Edits to a minibinder against Microviridae putative VP5

The target is putative VP5 from Microviridae: MIINVYSIRDACVGFGNPFVQPNDDVALRTMRSLLIDPQSEFSRSPKDYSIWRVGTFDTDTGIIDSVIPEMLSRGECNG

Starting binder: SNEETNAQLKRFLKRLSKLSKEEQKEMLRESIMVIEEGKERKKARAPIILKKLPEEEREEFKRRFNKLMNKIDLFLFVYKEELKKLQ

Folding the sequences together gives this model.
């Protein structure tokens, strides 16, 4: 089965540690949860972060493939 | 493949079209900036990696690198054209 690889990019630092999710909707939900979590760094300056799909992971073979990074969403600007 | 690349571009543009014009512009501008930065970093690293490779691996590395640069240039071209349409 193919699942997706994502990264949250910090505008000042670059792409963060990659993580896997089954699809873009789940990844966006994860991002939203991090943005509202007061213990996460993402809630301090949400405008500095964006979530990108950067690859795929094949759960049958363990093979990771890259894609040209595709931005899914930016942190909330207007709330 | 070219078909996979075109499918990725079409999917992104379809998702983008559901946003307001200002959100589309902002996502395109940031996407272009991020991809251009990555392109320049990859270009700077390529000769360093090439020097460290065994000679028999160098032609395959060059081929893969050029293929990646062409794919990046396609994405940048498409994104820049879409940004022009919105301005």

All structures here were computed, and every effect reported is a prediction about the modelled interface, not a measurement.

1. The first mutant carried F12T, in the binder's first helix, where the phenylalanine lay against target E70. Computed binding went down, and the starting sequence remained the working design. The model could not place the mutant with confidence. Threonine is probably too short to cover the glutamate's aliphatic stem as the ring did.

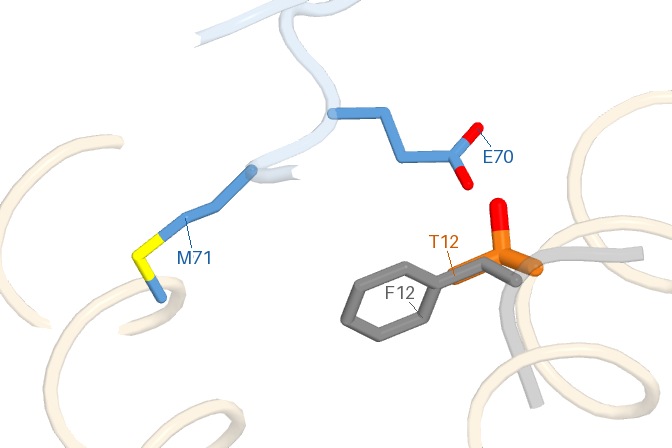
F12T near target E70 and M71, with the old side chain in gray, the new one in orange and target residues in blue. Each close-up shows one of several predicted models, with close polar atoms joined by dashes; the text follows the consensus of the predictions, so the two can differ.

2. R11E, M33Y and V34W were made together. Binder R11 had no regular partner, and in helix 2, M33 grazed target R9 while V34 sat against target R9, F15 and W52. The predicted loss was large, and no reliable complex emerged. Tryptophan may overfill the space that valine occupied, though the other two edits could have contributed.

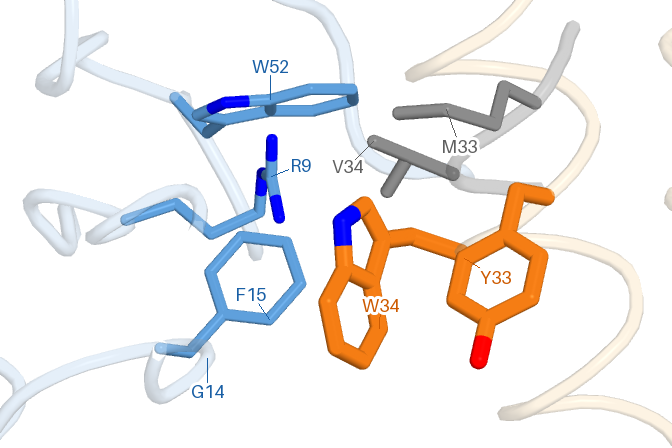
V34W and M33Y with target R9, G14, F15 and W52.

3. I35T replaced a helix 2 isoleucine that packed against target I68. By the model, this mutant was much less likely to bind. Its position on the target was uncertain, but a smaller side chain bearing a hydroxyl would be a poor partner for the wholly nonpolar I68.

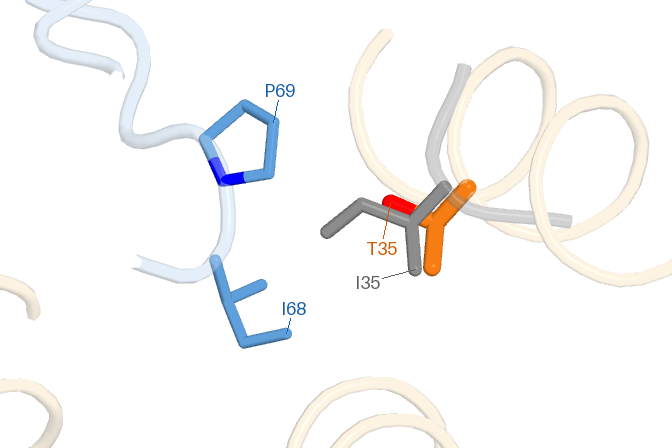
I35T, laid onto the earlier design's pose, with target I68 and P69.

4. R15I removed a helix 1 arginine that formed salt bridges with target D24 and E70, while also lying near the like charge of target R53. Computed binding fell sharply. No dependable pose was found. Isoleucine can make neither ion pair, and the design as it stood seems to have relied on them.

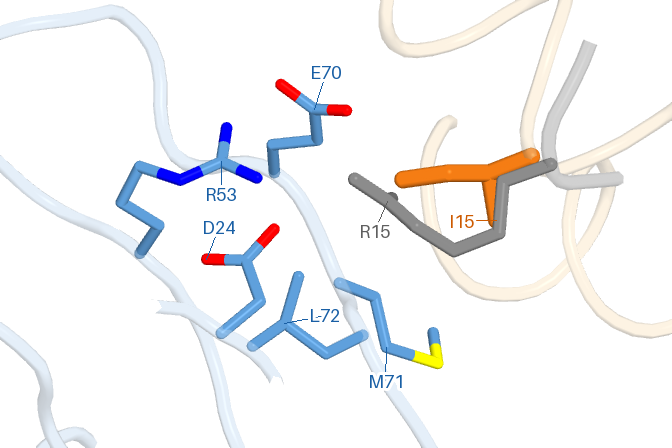
R15I with target D24, R53, E70, M71 and L72.

5. Q8Y changed the helix 1 glutamine that hydrogen-bonded to the backbone of target I68. The result was a large predicted loss, with no well-defined binding mode. A rigid aromatic ring may be hard to accommodate so close to the target's main chain.

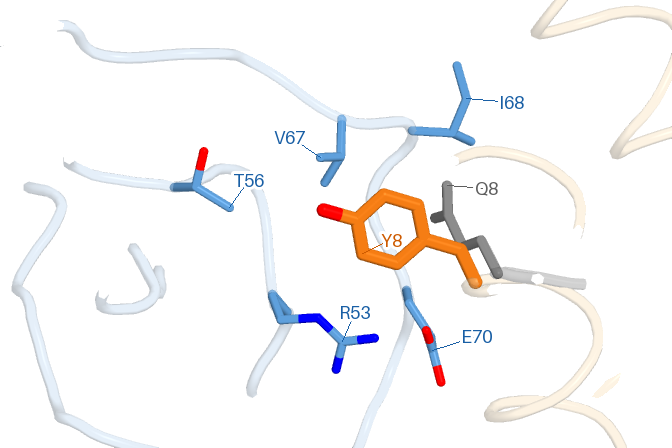
Q8Y with target R53, T56, V67, I68 and E70.

6. Q8E put an acid in place of the same hydrogen-bonding glutamine. Computed binding went down, though less than with tyrosine. The glutamate only brushed target V67, I68 and E70. It kept glutamine's shape but lacked the amide donor, and its charge was probably unwelcome near target E70.

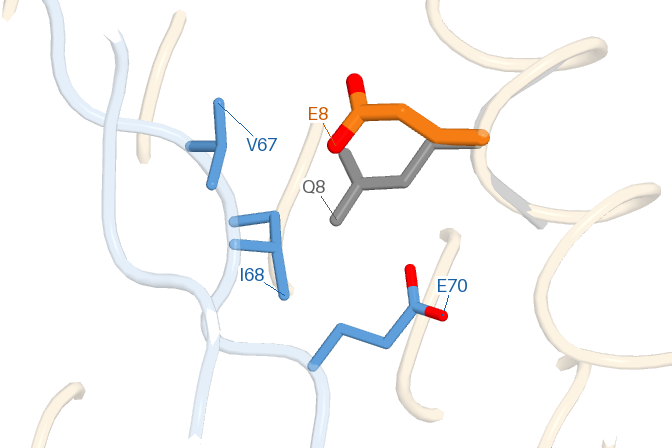
Q8E with target V67, I68 and E70.

7. This mutant combined E26R, V34F and F75Y. In helix 2, E26 lay along target R74 and paired with its charge, and V34 touched target R9, F15 and W52; in helix 3, F75 rested on target I68. Binding became far less likely by the model, which could not settle on a pose. An arginine facing an arginine and renewed crowding at position 34 are both plausible causes, and the mutant does not separate them.

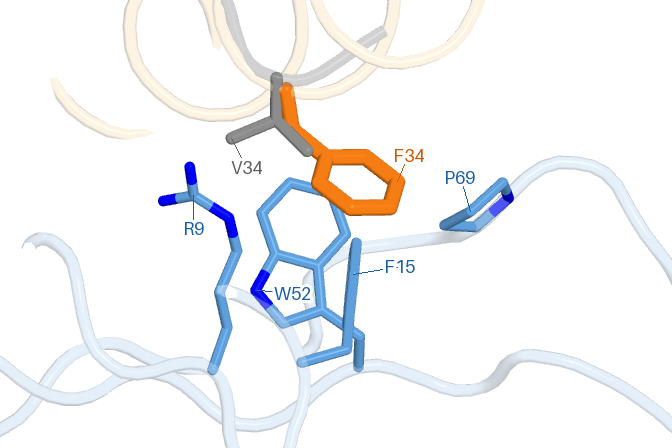
V34F, laid onto the earlier design's pose, with target R9, F15, W52 and P69.

8. E37A shortened a helix 2 glutamate that made a salt bridge with target R9. This brought a large predicted gain, and the mutant became the working design. The alanine had no consistent contact, but binder E30 now paired with target R9 and hydrogen-bonded to target S50, and binder I72 reached target I68. The two glutamates may have been competing for one arginine, so that removing E37 let the binder settle into a better fit.

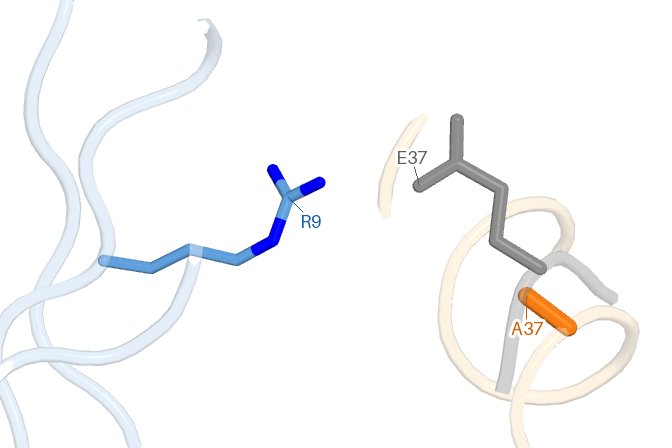
E37A with target R9.

9. M27L altered a helix 2 methionine that spanned target M71 and R74. Computed binding dropped steeply. Leucine kept only the M71 contact. Binder R15 shifted toward target E70 and the M71 backbone, giving up target D24, and binder E30 lost target R9. Methionine's longer, flexible chain probably fits this spot in a way that an equally nonpolar leucine cannot.

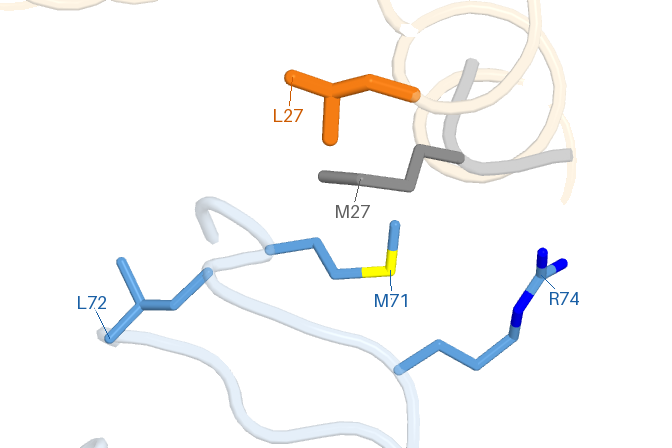
M27L with target M71, L72 and R74.

10. E23D, E30S and K71A came next. Binder E23 sat near the like charge of target E76, and K71 leaned on target I68. Binder E30 bridged target R9 and R74, hydrogen-bonded to S50 and packed against W52 and M71. The model predicted a loss. Serine retained only W52, alanine scarcely reached I68, and binder M27 came off target R74, although the new aspartate did pair with that arginine. Stripping away E30's many interactions is the likeliest cause, but it was not tested alone.

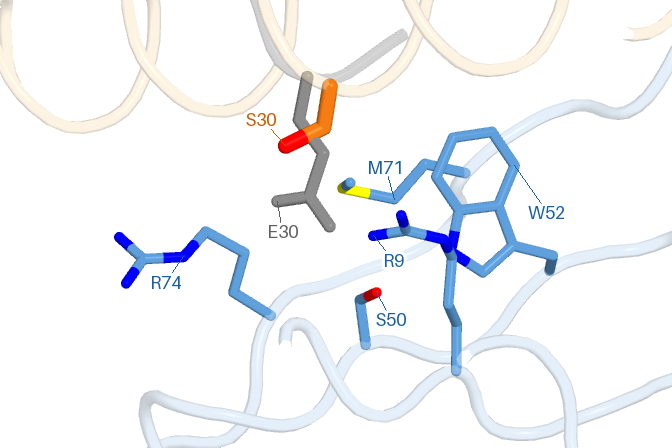
E30S with target R9, S50, W52, M71 and R74.

11. Q8A, E26L and F75Y were introduced together, at the glutamine bonded to the target's I68 backbone, the glutamate paired with target R74 and the phenylalanine on target I68. Computed binding went up, and all three edits were carried into the working design. Alanine made no lasting contact, tyrosine stayed on I68, and leucine packed against R74, whose charge was now met by binder E23. Binder R15 lost target D24 and L72. Nonpolar cover for the arginine's stem, with an acid nearby for its tip, may explain the gain, though no one edit can be credited. The hydrogen bond from position 8 was dispensable here, so bulk and charge may have been the trouble with tyrosine and glutamate.

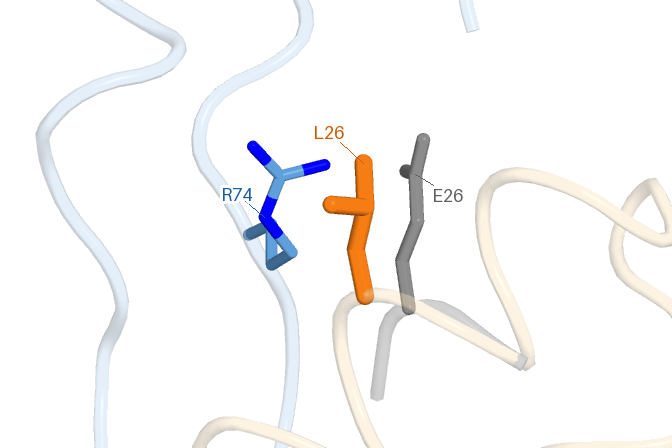
E26L with target R74.

12. E23R, L26F and I72V changed the binder's salt bridge to target R74, the leucine against that arginine and a helix 3 contact with target I68. A large predicted loss followed. The new arginine paired with target E76, phenylalanine lay on target M71 and R74, and valine still touched I68, but binder M27 no longer reached R74. The larger ring may have displaced the methionine, and the charge reversal took away R74's acidic partner.

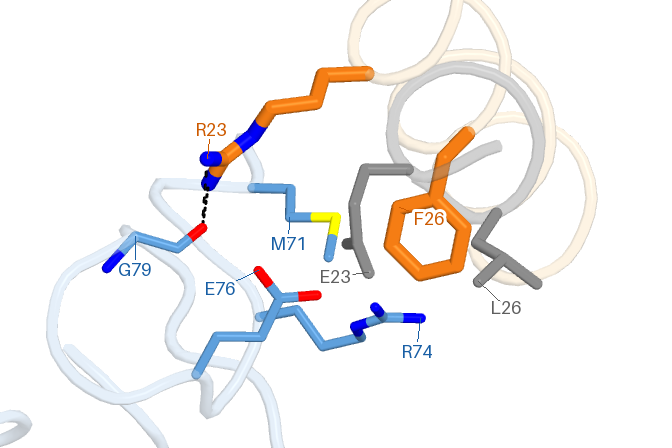
E23R and L26F with target M71, R74, E76 and G79.

13. T5A, R15I and L16A all fell in helix 1, and of the three old residues only R15 had a stable contact, its salt bridge to target E70. Computed binding was essentially unchanged, so the working design was kept. Isoleucine just grazed target L72, and binder F12 and E23 lost their contacts with target E70 and R74, respectively. Binder R11, however, picked up E70, despite approaching target R53. That substitute ion pair may be why R15I was tolerated here and not in mutant 4.

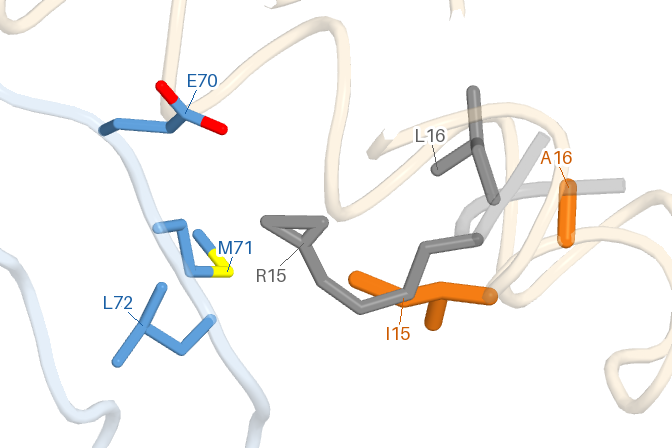
R15I and L16A with target E70, M71 and L72.

14. K42F replaced a helix 2 lysine that had no persistent contact with the target. The mutant was less likely to bind, by the model. Phenylalanine found no partner either, but binder E30 moved from target R9 and W52 to R74, binder V34 lost target P69, and binder R15 regained target D24. The contacts do not explain how this edit caused those shifts.

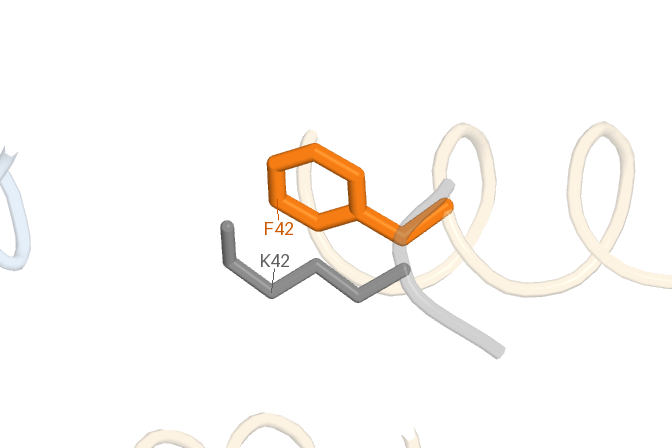
K42F, with no target residue close enough to be drawn.

15. R15I was combined with G38A in helix 2 and E57A in helix 3. The arginine had paired with target E70, while neither of the others engaged the target steadily. Computed binding declined. The alanines made no firm contacts, and isoleucine hardly touched target L72. Binder R11 approached target R53 without gaining the bridge to E70, so the lost ion pair apparently went unreplaced.

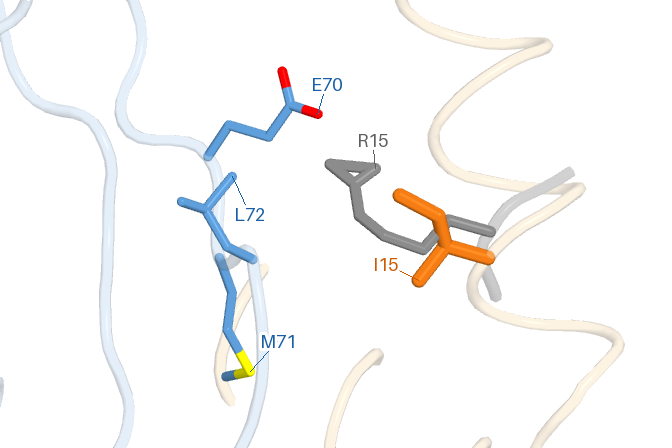
R15I with target E70, M71 and L72.

16. R15I, L26D and K67D replaced the binder's partner for target E70, the leucine on target R74 and a helix 3 lysine with no regular contact. The prediction was a loss. Isoleucine again only skimmed target L72, and binder D67 stayed clear of the target. Binder D26 made a backbone hydrogen bond with target R74 and binder E30 gained a bridge to it, but binder E23 and M27 both let go. Those polar contacts probably did not make up for the lost packing and the missing bridge to E70.

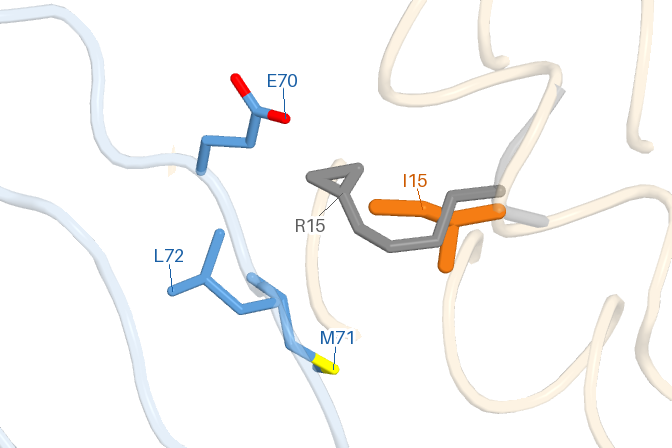
R15I with target E70, M71 and L72.

17. E23H, M27I and I72F changed the glutamate paired with target R74, the methionine across target M71 and R74, and the isoleucine on target I68. Computed binding went down. Isoleucine and phenylalanine kept their predecessors' partners, whereas histidine had none, and binder E30 took up a bridge to R74. Losing the acid at position 23 may have mattered, as may subtler differences in fit at the other two sites.

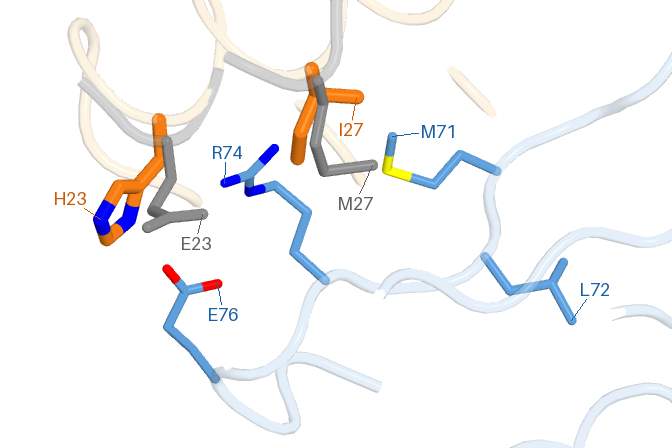
M27I and E23H with target M71, L72, R74 and E76.

18. E23R, K71P and I72V altered the binder's bridge to target R74 and two helix 3 residues lying on target I68. The model rated binding less likely. Arginine packed and paired with target E76 and hydrogen-bonded to the R74 backbone, while proline and valine both stayed on I68. Binder R15 gained target L72 and binder E30 gained R74, but binder M27 lost R74, this time with position 26 untouched. The charge reversal may have disturbed that packing, and a proline is likely to strain the helix.

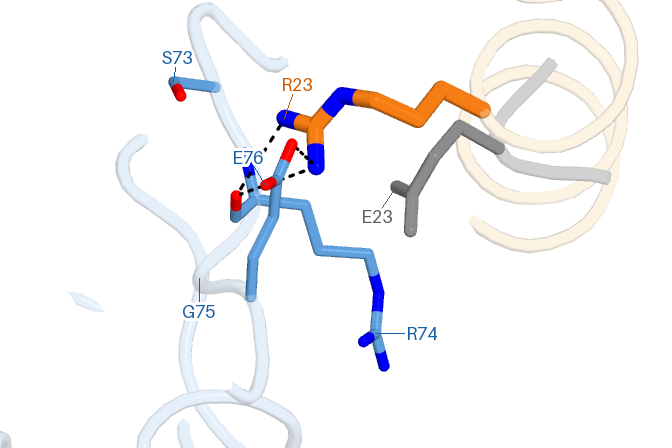
E23R with target S73, R74, G75 and E76.

The best design was mutant 11, which carried Q8A, E26L, E37A and F75Y. It had a confidently modelled interface and a large predicted gain over the start.

Final binder: SNEETNAALKRFLKRLSKLSKEEQKLMLRESIMVIEAGKERKKARAPIILKKLPEEEREEFKRRFNKLMNKIDLYLFVYKEELKKLQ

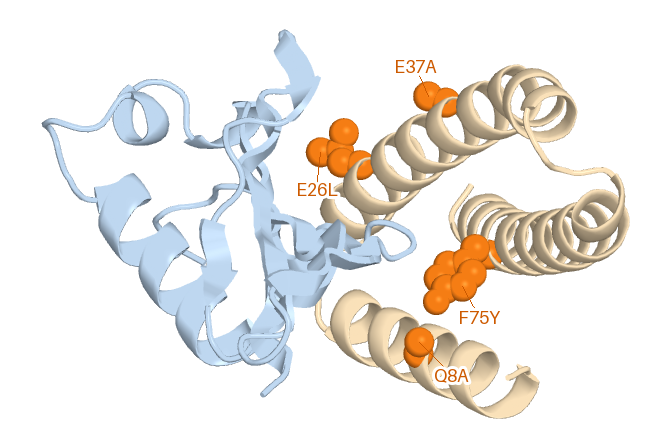
The whole final complex, with the target in pale blue, the binder in pale orange and the side chains that differ from the start as orange spheres.

Against this target, the predictions favor nonpolar packing with a few well-placed charges. Target I68, in a loop, is covered by binder I35, K71, I72 and Y75, and position 35 in particular appears to need a full-sized nonpolar side chain. Binder V34 fits against target R9, F15, W52 and P69; both mutants with an aromatic residue there fared badly, though each had other edits.

On the target's strands, the model prefers methionine at binder position 27, across M71 and R74, and the best design supports it with leucine at 26 and glutamate at 23. Every mutant seen to lose the contact between M27 and R74 was a predicted loss. Target R9 seems best served by a single acid, binder E30, with a small neutral residue at 37. Target E70 favors the ring of binder F12 and a positive partner, usually binder R15.

The predictions argue against a bulky or acidic residue at binder position 8, threonine at 12 or 35, leucine at 27 and a second acid reaching for target R9. Less certainly, they also disfavor arginine at 23 or 26, beside target R74.